Interviewer: The target is a bacterial HTH-like domain-containing protein, or possibly one domain of it.

Target sequence: MNVNELSEKLREMYRGASQGDAVVMVHLFGIKYANEIRESGASPKEIVLAAGMSESYGVEVNKGINLAKFVQVRT

Starting minibinder: SREEKIAEALKEIRKLLSRYAERSAATSDDDEKSELFVDVIVTIFLVIRKLGVPVSDVEKDIRAIGKENGIKPIDIASIIFALKAREAQ

Computed backbone of the complex, before any changes:
Amino acid sequence: MNVNELSEKLREMYRGASQGDAVVMVHLFGIKYANEIRESGASPKEIVLAAGMSESYGVEVNKGINLAKFVQVRT
Amino acid sequence: SREEKIAEALKEIRKLLSRYAERSAATSDDDEKSELFVDVIVTIFLVIRKLGVPVSDVEKDIRAIGKENGIKPIDIASIIFALKAREAQ
Repeated sequence: MNVNELSEKLREMYRGASQGDAVVMVHLFGIKYANEIRESGASPKEIVLAAGMSESYGVEVNKGINLAKFVQVRT
Repeated sequence: SREEKIAEALKEIRKLLSRYAERSAATSDDDEKSELFVDVIVTIFLVIRKLGVPVSDVEKDIRAIGKENGIKPIDIASIIFALKAREAQ
């Protein structure tokens, strides 16, 4: 997946969540798409900026990427 | 007793969450922040598994300790999510 496809998925997850859950979806995005993000060569910061989100969410995506090995998330 | 195991787990969890908060605040390196985040979750899981304490018995206290230490609500929520997800495996 390229940056634009990943950013669309992030936006879908973030905006589609109920109000209290939206921020947690950033971690879940990183968990779910860890391999695709790694293969894309795009930084977490590039992806969140392309999604229209603050650059500061980049670290939250990165936390999700690193957590992926510990948890199972159904795709 | 169950109450003694819970108290023992919470003593360790408090140390781990306090250390996480301090170390995460002390660095500007996003990769380091992300590693610290995973490390605290894995370590809490190992503590509660060793003691036979289910996540449900400590969840409320993890939230309270996290808030007390200024840990972001997103981090607290994901810590609980990850512990529950791993326990279910």

Designer: All structures and binding changes here are computed predictions, not measurements.

Interviewer: The first round is E35R/I74S. The binder's E35, in helix 2, grazes target N66, while I74, in helix 4, rests against target V23, V24, H27 and E60. How does the pair look for binding?

Designer: Very promising: predicted binding improves greatly, and this becomes the incumbent, the design to beat. R35 still only grazes N66, and S74 keeps just V23. Binder F37 loses target H27, and binder Q89 loses target Q72. The contacts don't explain the gain, and neither mutation can be credited alone.

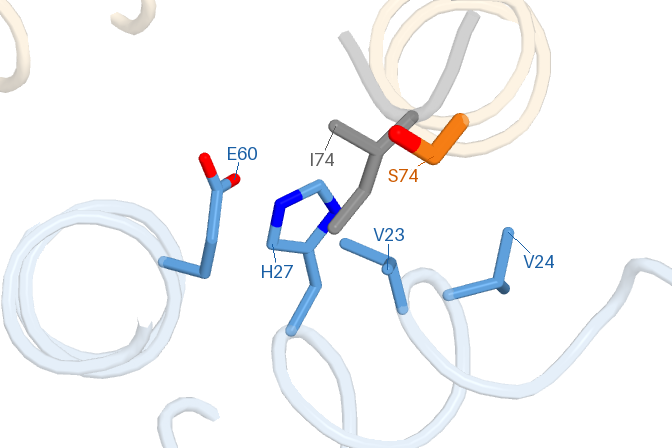
I74S near target V23, V24, H27 and E60, with the old side chain gray, the new one orange and target residues blue. Each close-up shows one of several predicted models, with close polar atoms joined by dashes; the text counts only contacts that most of the models share.

Interviewer: Binder F37, in helix 2, lies against target K63. Does F37D strengthen binding?

Designer: No, predicted binding gets much weaker, with no reliable bound arrangement. Aspartate might seem a natural partner for lysine, but the ring probably covers the hydrocarbon part of K63, and burying a charge there would be costly.

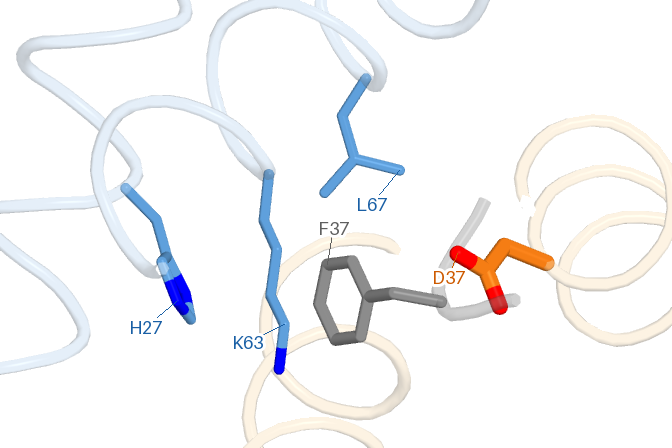
F37D with target H27, K63 and L67.

Interviewer: What would you expect from F37R/A82L? F37 meets target K63, and A82, in helix 4, sits against target L67 and F70.

Designer: Expect far weaker binding, likely. Again the placement is too uncertain to read contacts. Arginine could repel K63 and leucine could crowd the space around A82, but their effects can't be separated.

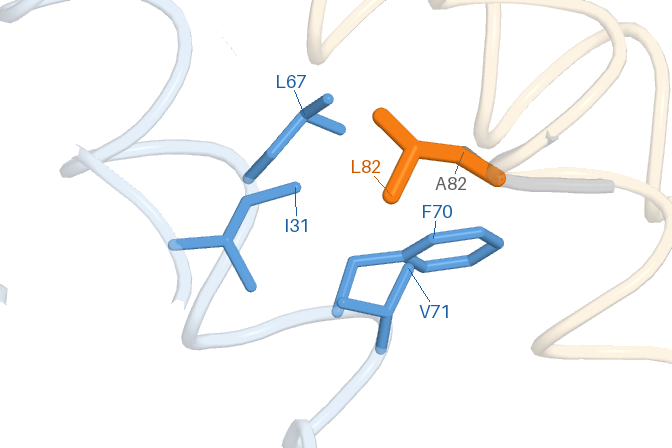
A82L, laid onto the earlier design's pose, with target I31, L67, F70 and V71.

Interviewer: Binder I41, in helix 2, touches target L67 and F70, and R86, in helix 4, leans on F70. How does I41M/R86K look?

Designer: Poor; predicted binding deteriorates. Both new residues keep those partners, and binder S34 gains a hydrogen bond to target N66. However, binder A82 loses L67 and F70, and A85 loses target V71. These conservative swaps may together unseat the end of helix 4.

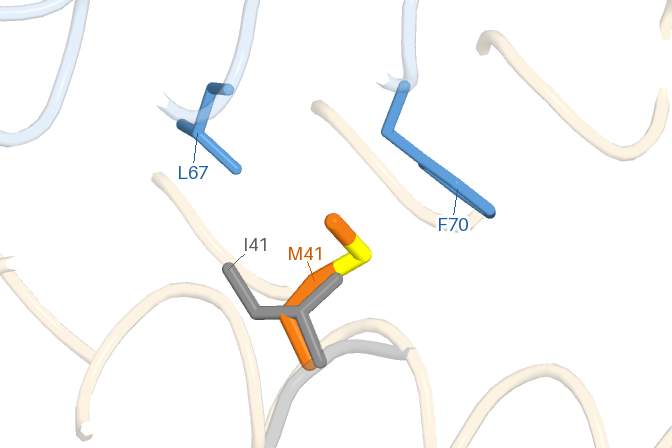
I41M with target L67 and F70.

Interviewer: Does I41L/S78A strengthen binding? I41 spans target L67 and F70, while S78, in helix 4, nestles against target H27 and hydrogen-bonds to it.

Designer: No, modelled binding gets much weaker. L41 keeps only F70, and A78, lacking a hydroxyl, just skims H27 and L67. New hydrogen bonds form from binder S34 and R86, but binder D31 loses its bond to target N62, and helix 2 loses some packing on K63 and L67. Either the missing hydroxyl or the altered branching at 41 could be responsible.

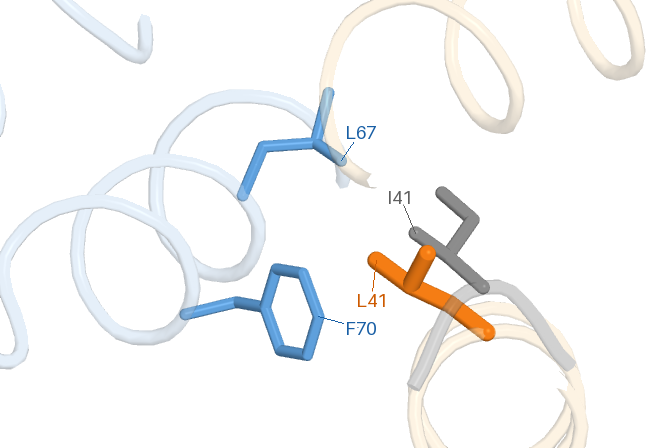
I41L with target L67 and F70.

Interviewer: Binder V42, in helix 2, touches target F70. What would you expect from V42F?

Designer: Expect weaker binding, likely. F42 still meets F70 and gains no other partner. The contacts show no clear cause, though a second ring may be awkward to fit where a compact valine suffices.

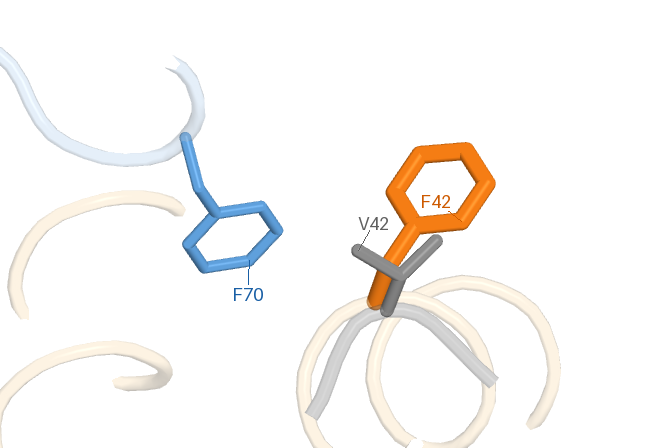
V42F beside target F70.

Interviewer: In helix 4, binder D75 forms a salt bridge with target K63, close to the like-charged target E60, and A85 touches target V71. How does D75G/A85V look?

Designer: Very poor; computed binding deteriorates sharply. V85 keeps V71, but G75 has no lasting contact. The salt bridge from binder K72 to E60 also goes, as does binder K33's contact with target V59, and S34's hydrogen bond shifts from N62 to N66. I suspect disruption of the charge network, and glycine can loosen a helix, but A85V may contribute.

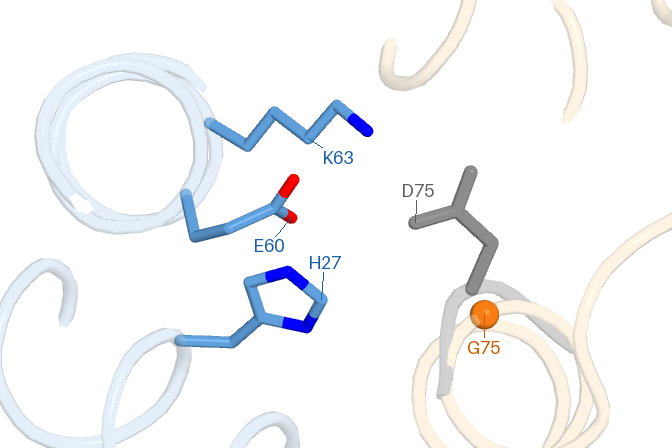
D75G with target H27, E60 and K63.

Interviewer: Binder S34, in helix 2, fits against target N62 and K63 and hydrogen-bonds to N62. Does S34K strengthen binding?

Designer: No, predicted binding gets far weaker, and no convincing complex emerges. The chains probably approach too closely here for lysine, which would also bring positive charge beside K63.

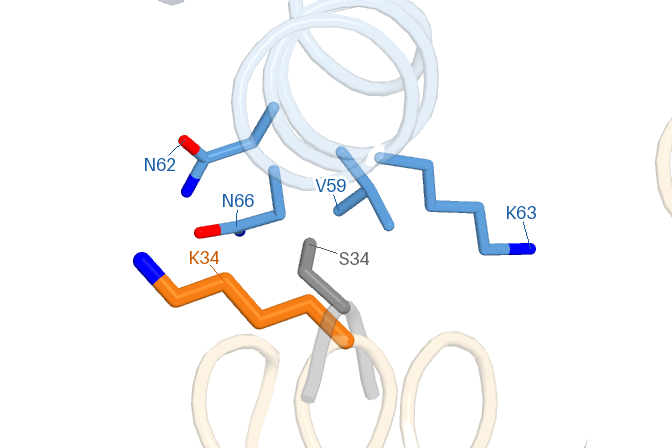
S34K with target V59, N62, K63 and N66.

Interviewer: What would you expect from S74F? The incumbent's S74 touches only target V23.

Designer: Expect roughly unchanged binding, so serine stays. The ring also reaches only V23, while binder K72 loses its salt bridge to E60 and its unfavorable closeness to K63. Position 74 seems able to accommodate bulk without profiting from it.

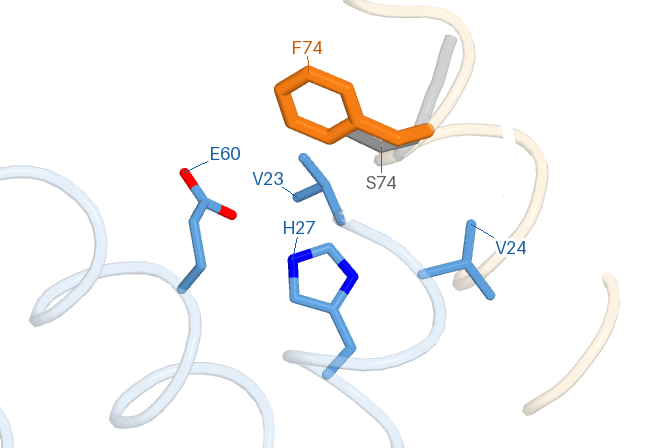
S74F with target V23, V24, H27 and E60.

Interviewer: Binder R86 lies against target F70. How does R86L look?

Designer: Poor; predicted binding deteriorates. L86 touches F70 and V71, binder V38 reaches F70, and binder Q89 hydrogen-bonds to its backbone. Yet binder I41, F45 and A82 all lose that ring. Leucine seems to win local contact at the expense of the wider cradle around F70.

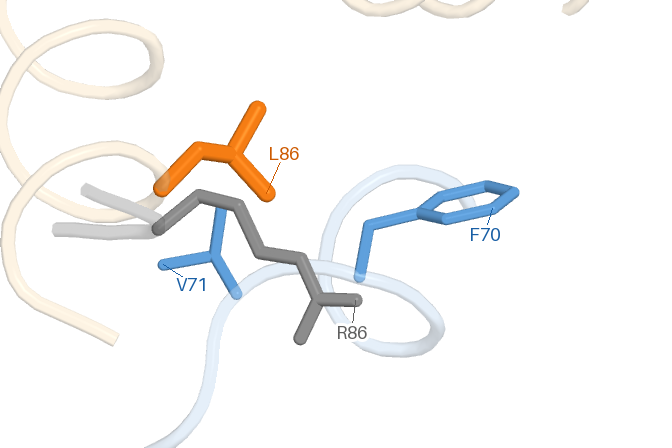
R86L with target F70 and V71.

Interviewer: Does V42L/A85G strengthen binding? Binder V42 contacts target F70, and A85 contacts target V71.

Designer: No, binding is predicted to get much weaker. L42 retains F70, but G85 has no stable partner, and a new hydrogen bond from binder R86 to the F70 backbone doesn't compensate. Extra bulk at 42 or a more flexible helix 4 could each play a part.

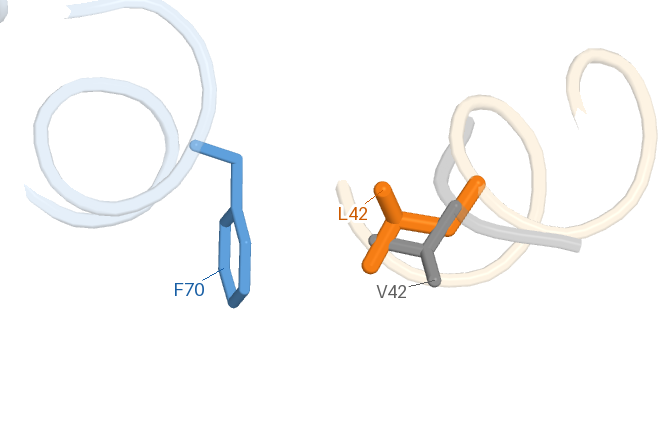
V42L beside target F70.

Interviewer: Binder Y20, in helix 1, just brushes target K63, and F45, in helix 2, rests on target F70. What would you expect from Y20F/F45V?

Designer: Expect much weaker binding, likely. F20 makes no persistent contact. V45 still touches F70, but binder A82 no longer does. Valine probably supports that ring less well than phenylalanine, although the lost tyrosine hydroxyl could matter too.

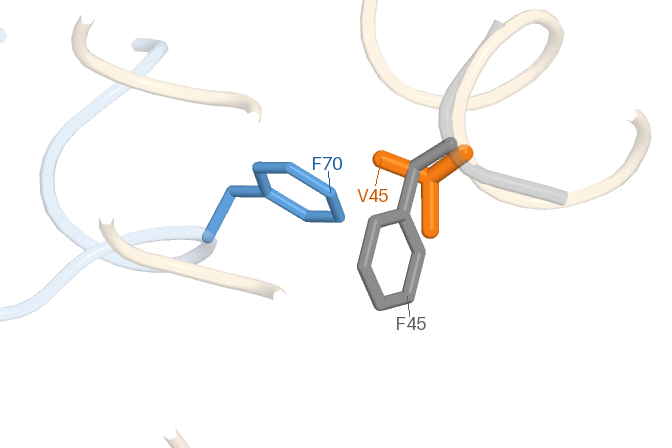
F45V beside target F70.

Interviewer: How does S34G look? Binder S34 still has its hydrogen bond to target N62 and its packing against N62 and K63.

Designer: Promising: predicted binding improves, and S34G joins the incumbent. G34 only skims target N62, K63 and N66, and binder A85 loses V71, but the backbone of binder D30 now hydrogen-bonds to N62. Removing the side chain may let helix 2 settle closer. That tight fit would also explain the result with lysine.

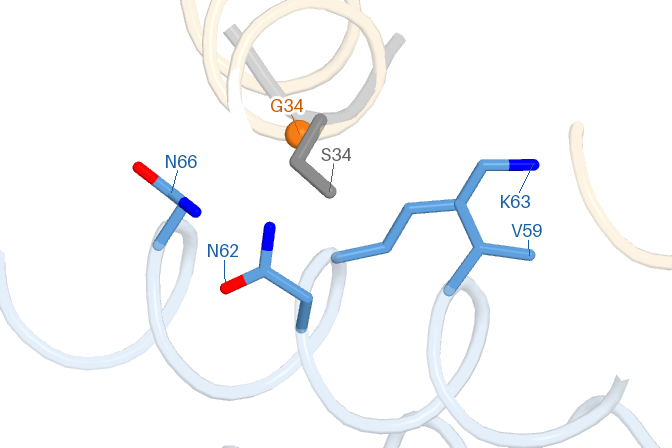
S34G with target V59, N62, K63 and N66.

Interviewer: Binder S78 both touches and hydrogen-bonds to target H27. Does S78T strengthen binding?

Designer: Yes, it strengthens predicted binding and is carried forward. T78 preserves both interactions, while binder A82 loses F70 and Q89 loses a hydrogen bond to the backbone of target V71. No new contact explains the gain. Threonine may fill the space better with its methyl while retaining the hydroxyl that alanine lacked.

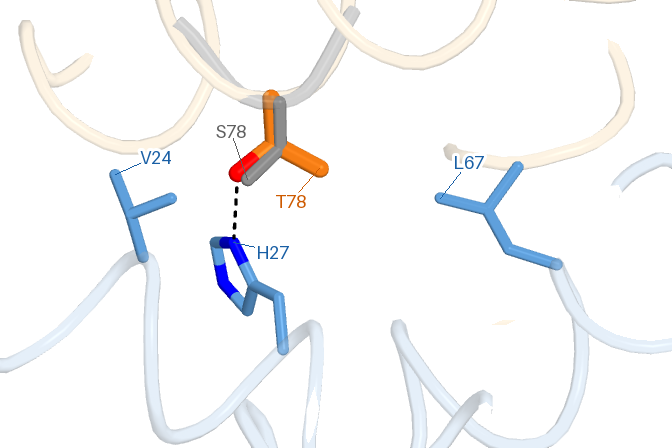
S78T with target V24, H27 and L67.

Interviewer: Binder V38, in helix 2, sits against target N66 and L67. What would you expect from V38G?

Designer: Expect about the same binding, so the incumbent keeps valine. G38 hardly reaches either residue, and binder A82 loses L67. The contacts don't explain this tolerance; evidently a side chain can sit in the interface and add little to the prediction.

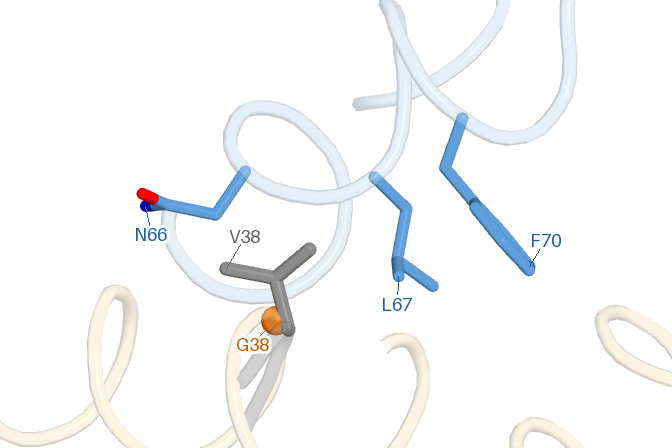
V38G with target N66, L67 and F70.

Interviewer: Binder D30, in helix 2, touches target V59 and bonds through its backbone to N62, while F45 meets target F70. How does D30S/F45I look?

Designer: Very poor; modelled binding falls steeply. S30 keeps the backbone bond but loses V59. Neither I45 nor binder I41 holds F70, although V38 picks it up and D31 gains a hydrogen bond to N62. I suspect the loss around F70, but this pair alone can't establish that.

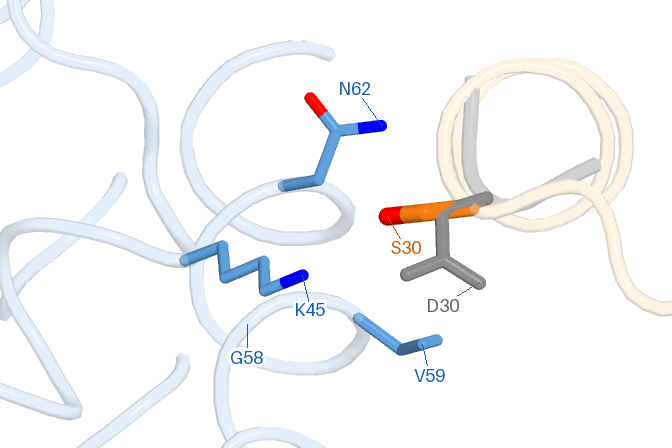
D30S with target K45, G58, V59 and N62.

Interviewer: Does F45I alone, replacing that same ring against target F70, strengthen binding?

Designer: No, predicted binding again gets much weaker. I45 has no consistent contact, and the same shifts appear at binder D31, V38 and I41. So F45I is sufficient for a large loss without D30S. Isoleucine is hydrophobic, but probably lacks the reach and flat surface that suit F70.

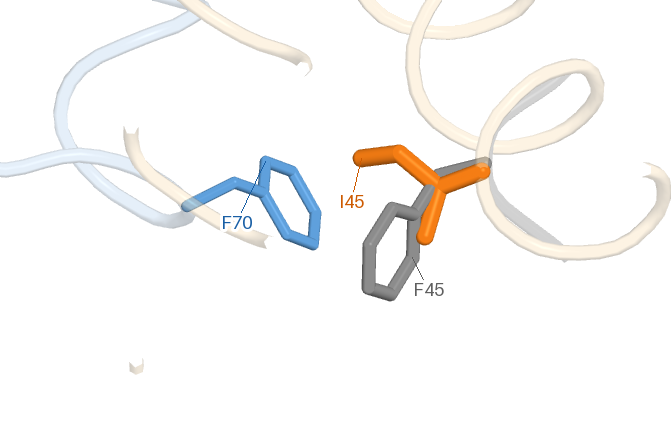
F45I beside target F70.

Interviewer: What would you expect from F45L/S74V? Binder F45 contacts target F70, and S74 contacts target V23.

Designer: Expect far weaker binding, likely. L45 keeps F70, V74 touches V23 and V24, binder A82 regains F70, and D31 bonds to N62. Those extra contacts don't account for the decline. Because position 74 tolerated phenylalanine and every variant lacking F45 fared badly, I suspect F45L, though it isn't isolated.

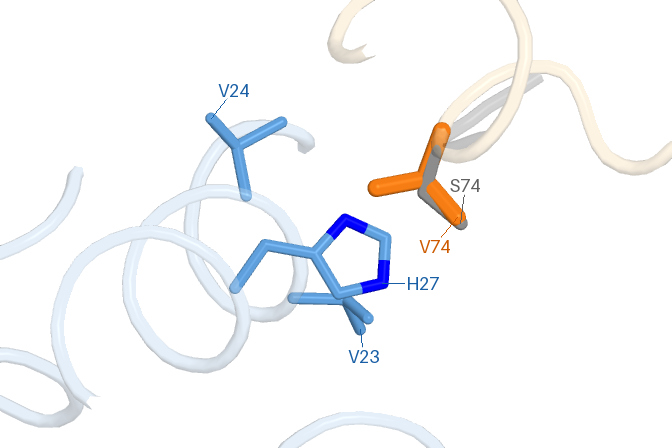
S74V with target V23, V24 and H27.

Interviewer: Which design comes out best overall?

Designer: The one carrying S34G/E35R/I74S/S78T. It is predicted to bind far better than the start, with a confidently modelled interface.

Final sequence: SREEKIAEALKEIRKLLSRYAERSAATSDDDEKGRLFVDVIVTIFLVIRKLGVPVSDVEKDIRAIGKENGIKPSDIATIIFALKAREAQ

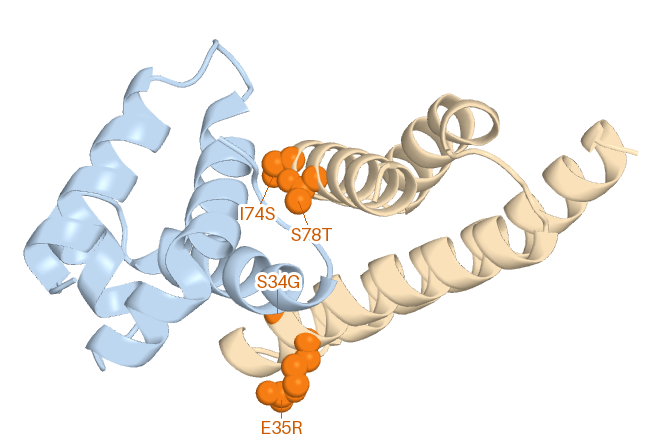
The final complex, with the target pale blue, the binder pale orange and side chains that differ from the start as orange spheres.

Interviewer: What does this target want from a binder?

Designer: The predictions favor a closely fitted hydrophobic surface around target L67 and F70, supplied by binder helices 2 and 4. They favor phenylalanine at binder 45, compact valine at 42 and arginine at 86. Binder F37 covers target K63 and L67 in the final design, and both variants with a charge there fared badly. I41 and A82 look worth keeping, though they were only changed in pairs.

Near target N62 and K63, the predictions favor glycine at binder 34, apparently for a close approach. At target H27 they favor a small hydroxyl-bearing residue at binder 78, threonine over serine. The salt bridges from binder K72 to target E60 and from binder D75 to target K63 remain, although neither one's contribution is isolated. Positions 38 and 74 seem more forgiving.

The changes to avoid, on these predictions, are charge at 37, a long positive side chain at 34, extra bulk at 42 and aliphatic replacements for F45. Added contacts alone are a poor guide, since several variants gain them while their predicted binding falls.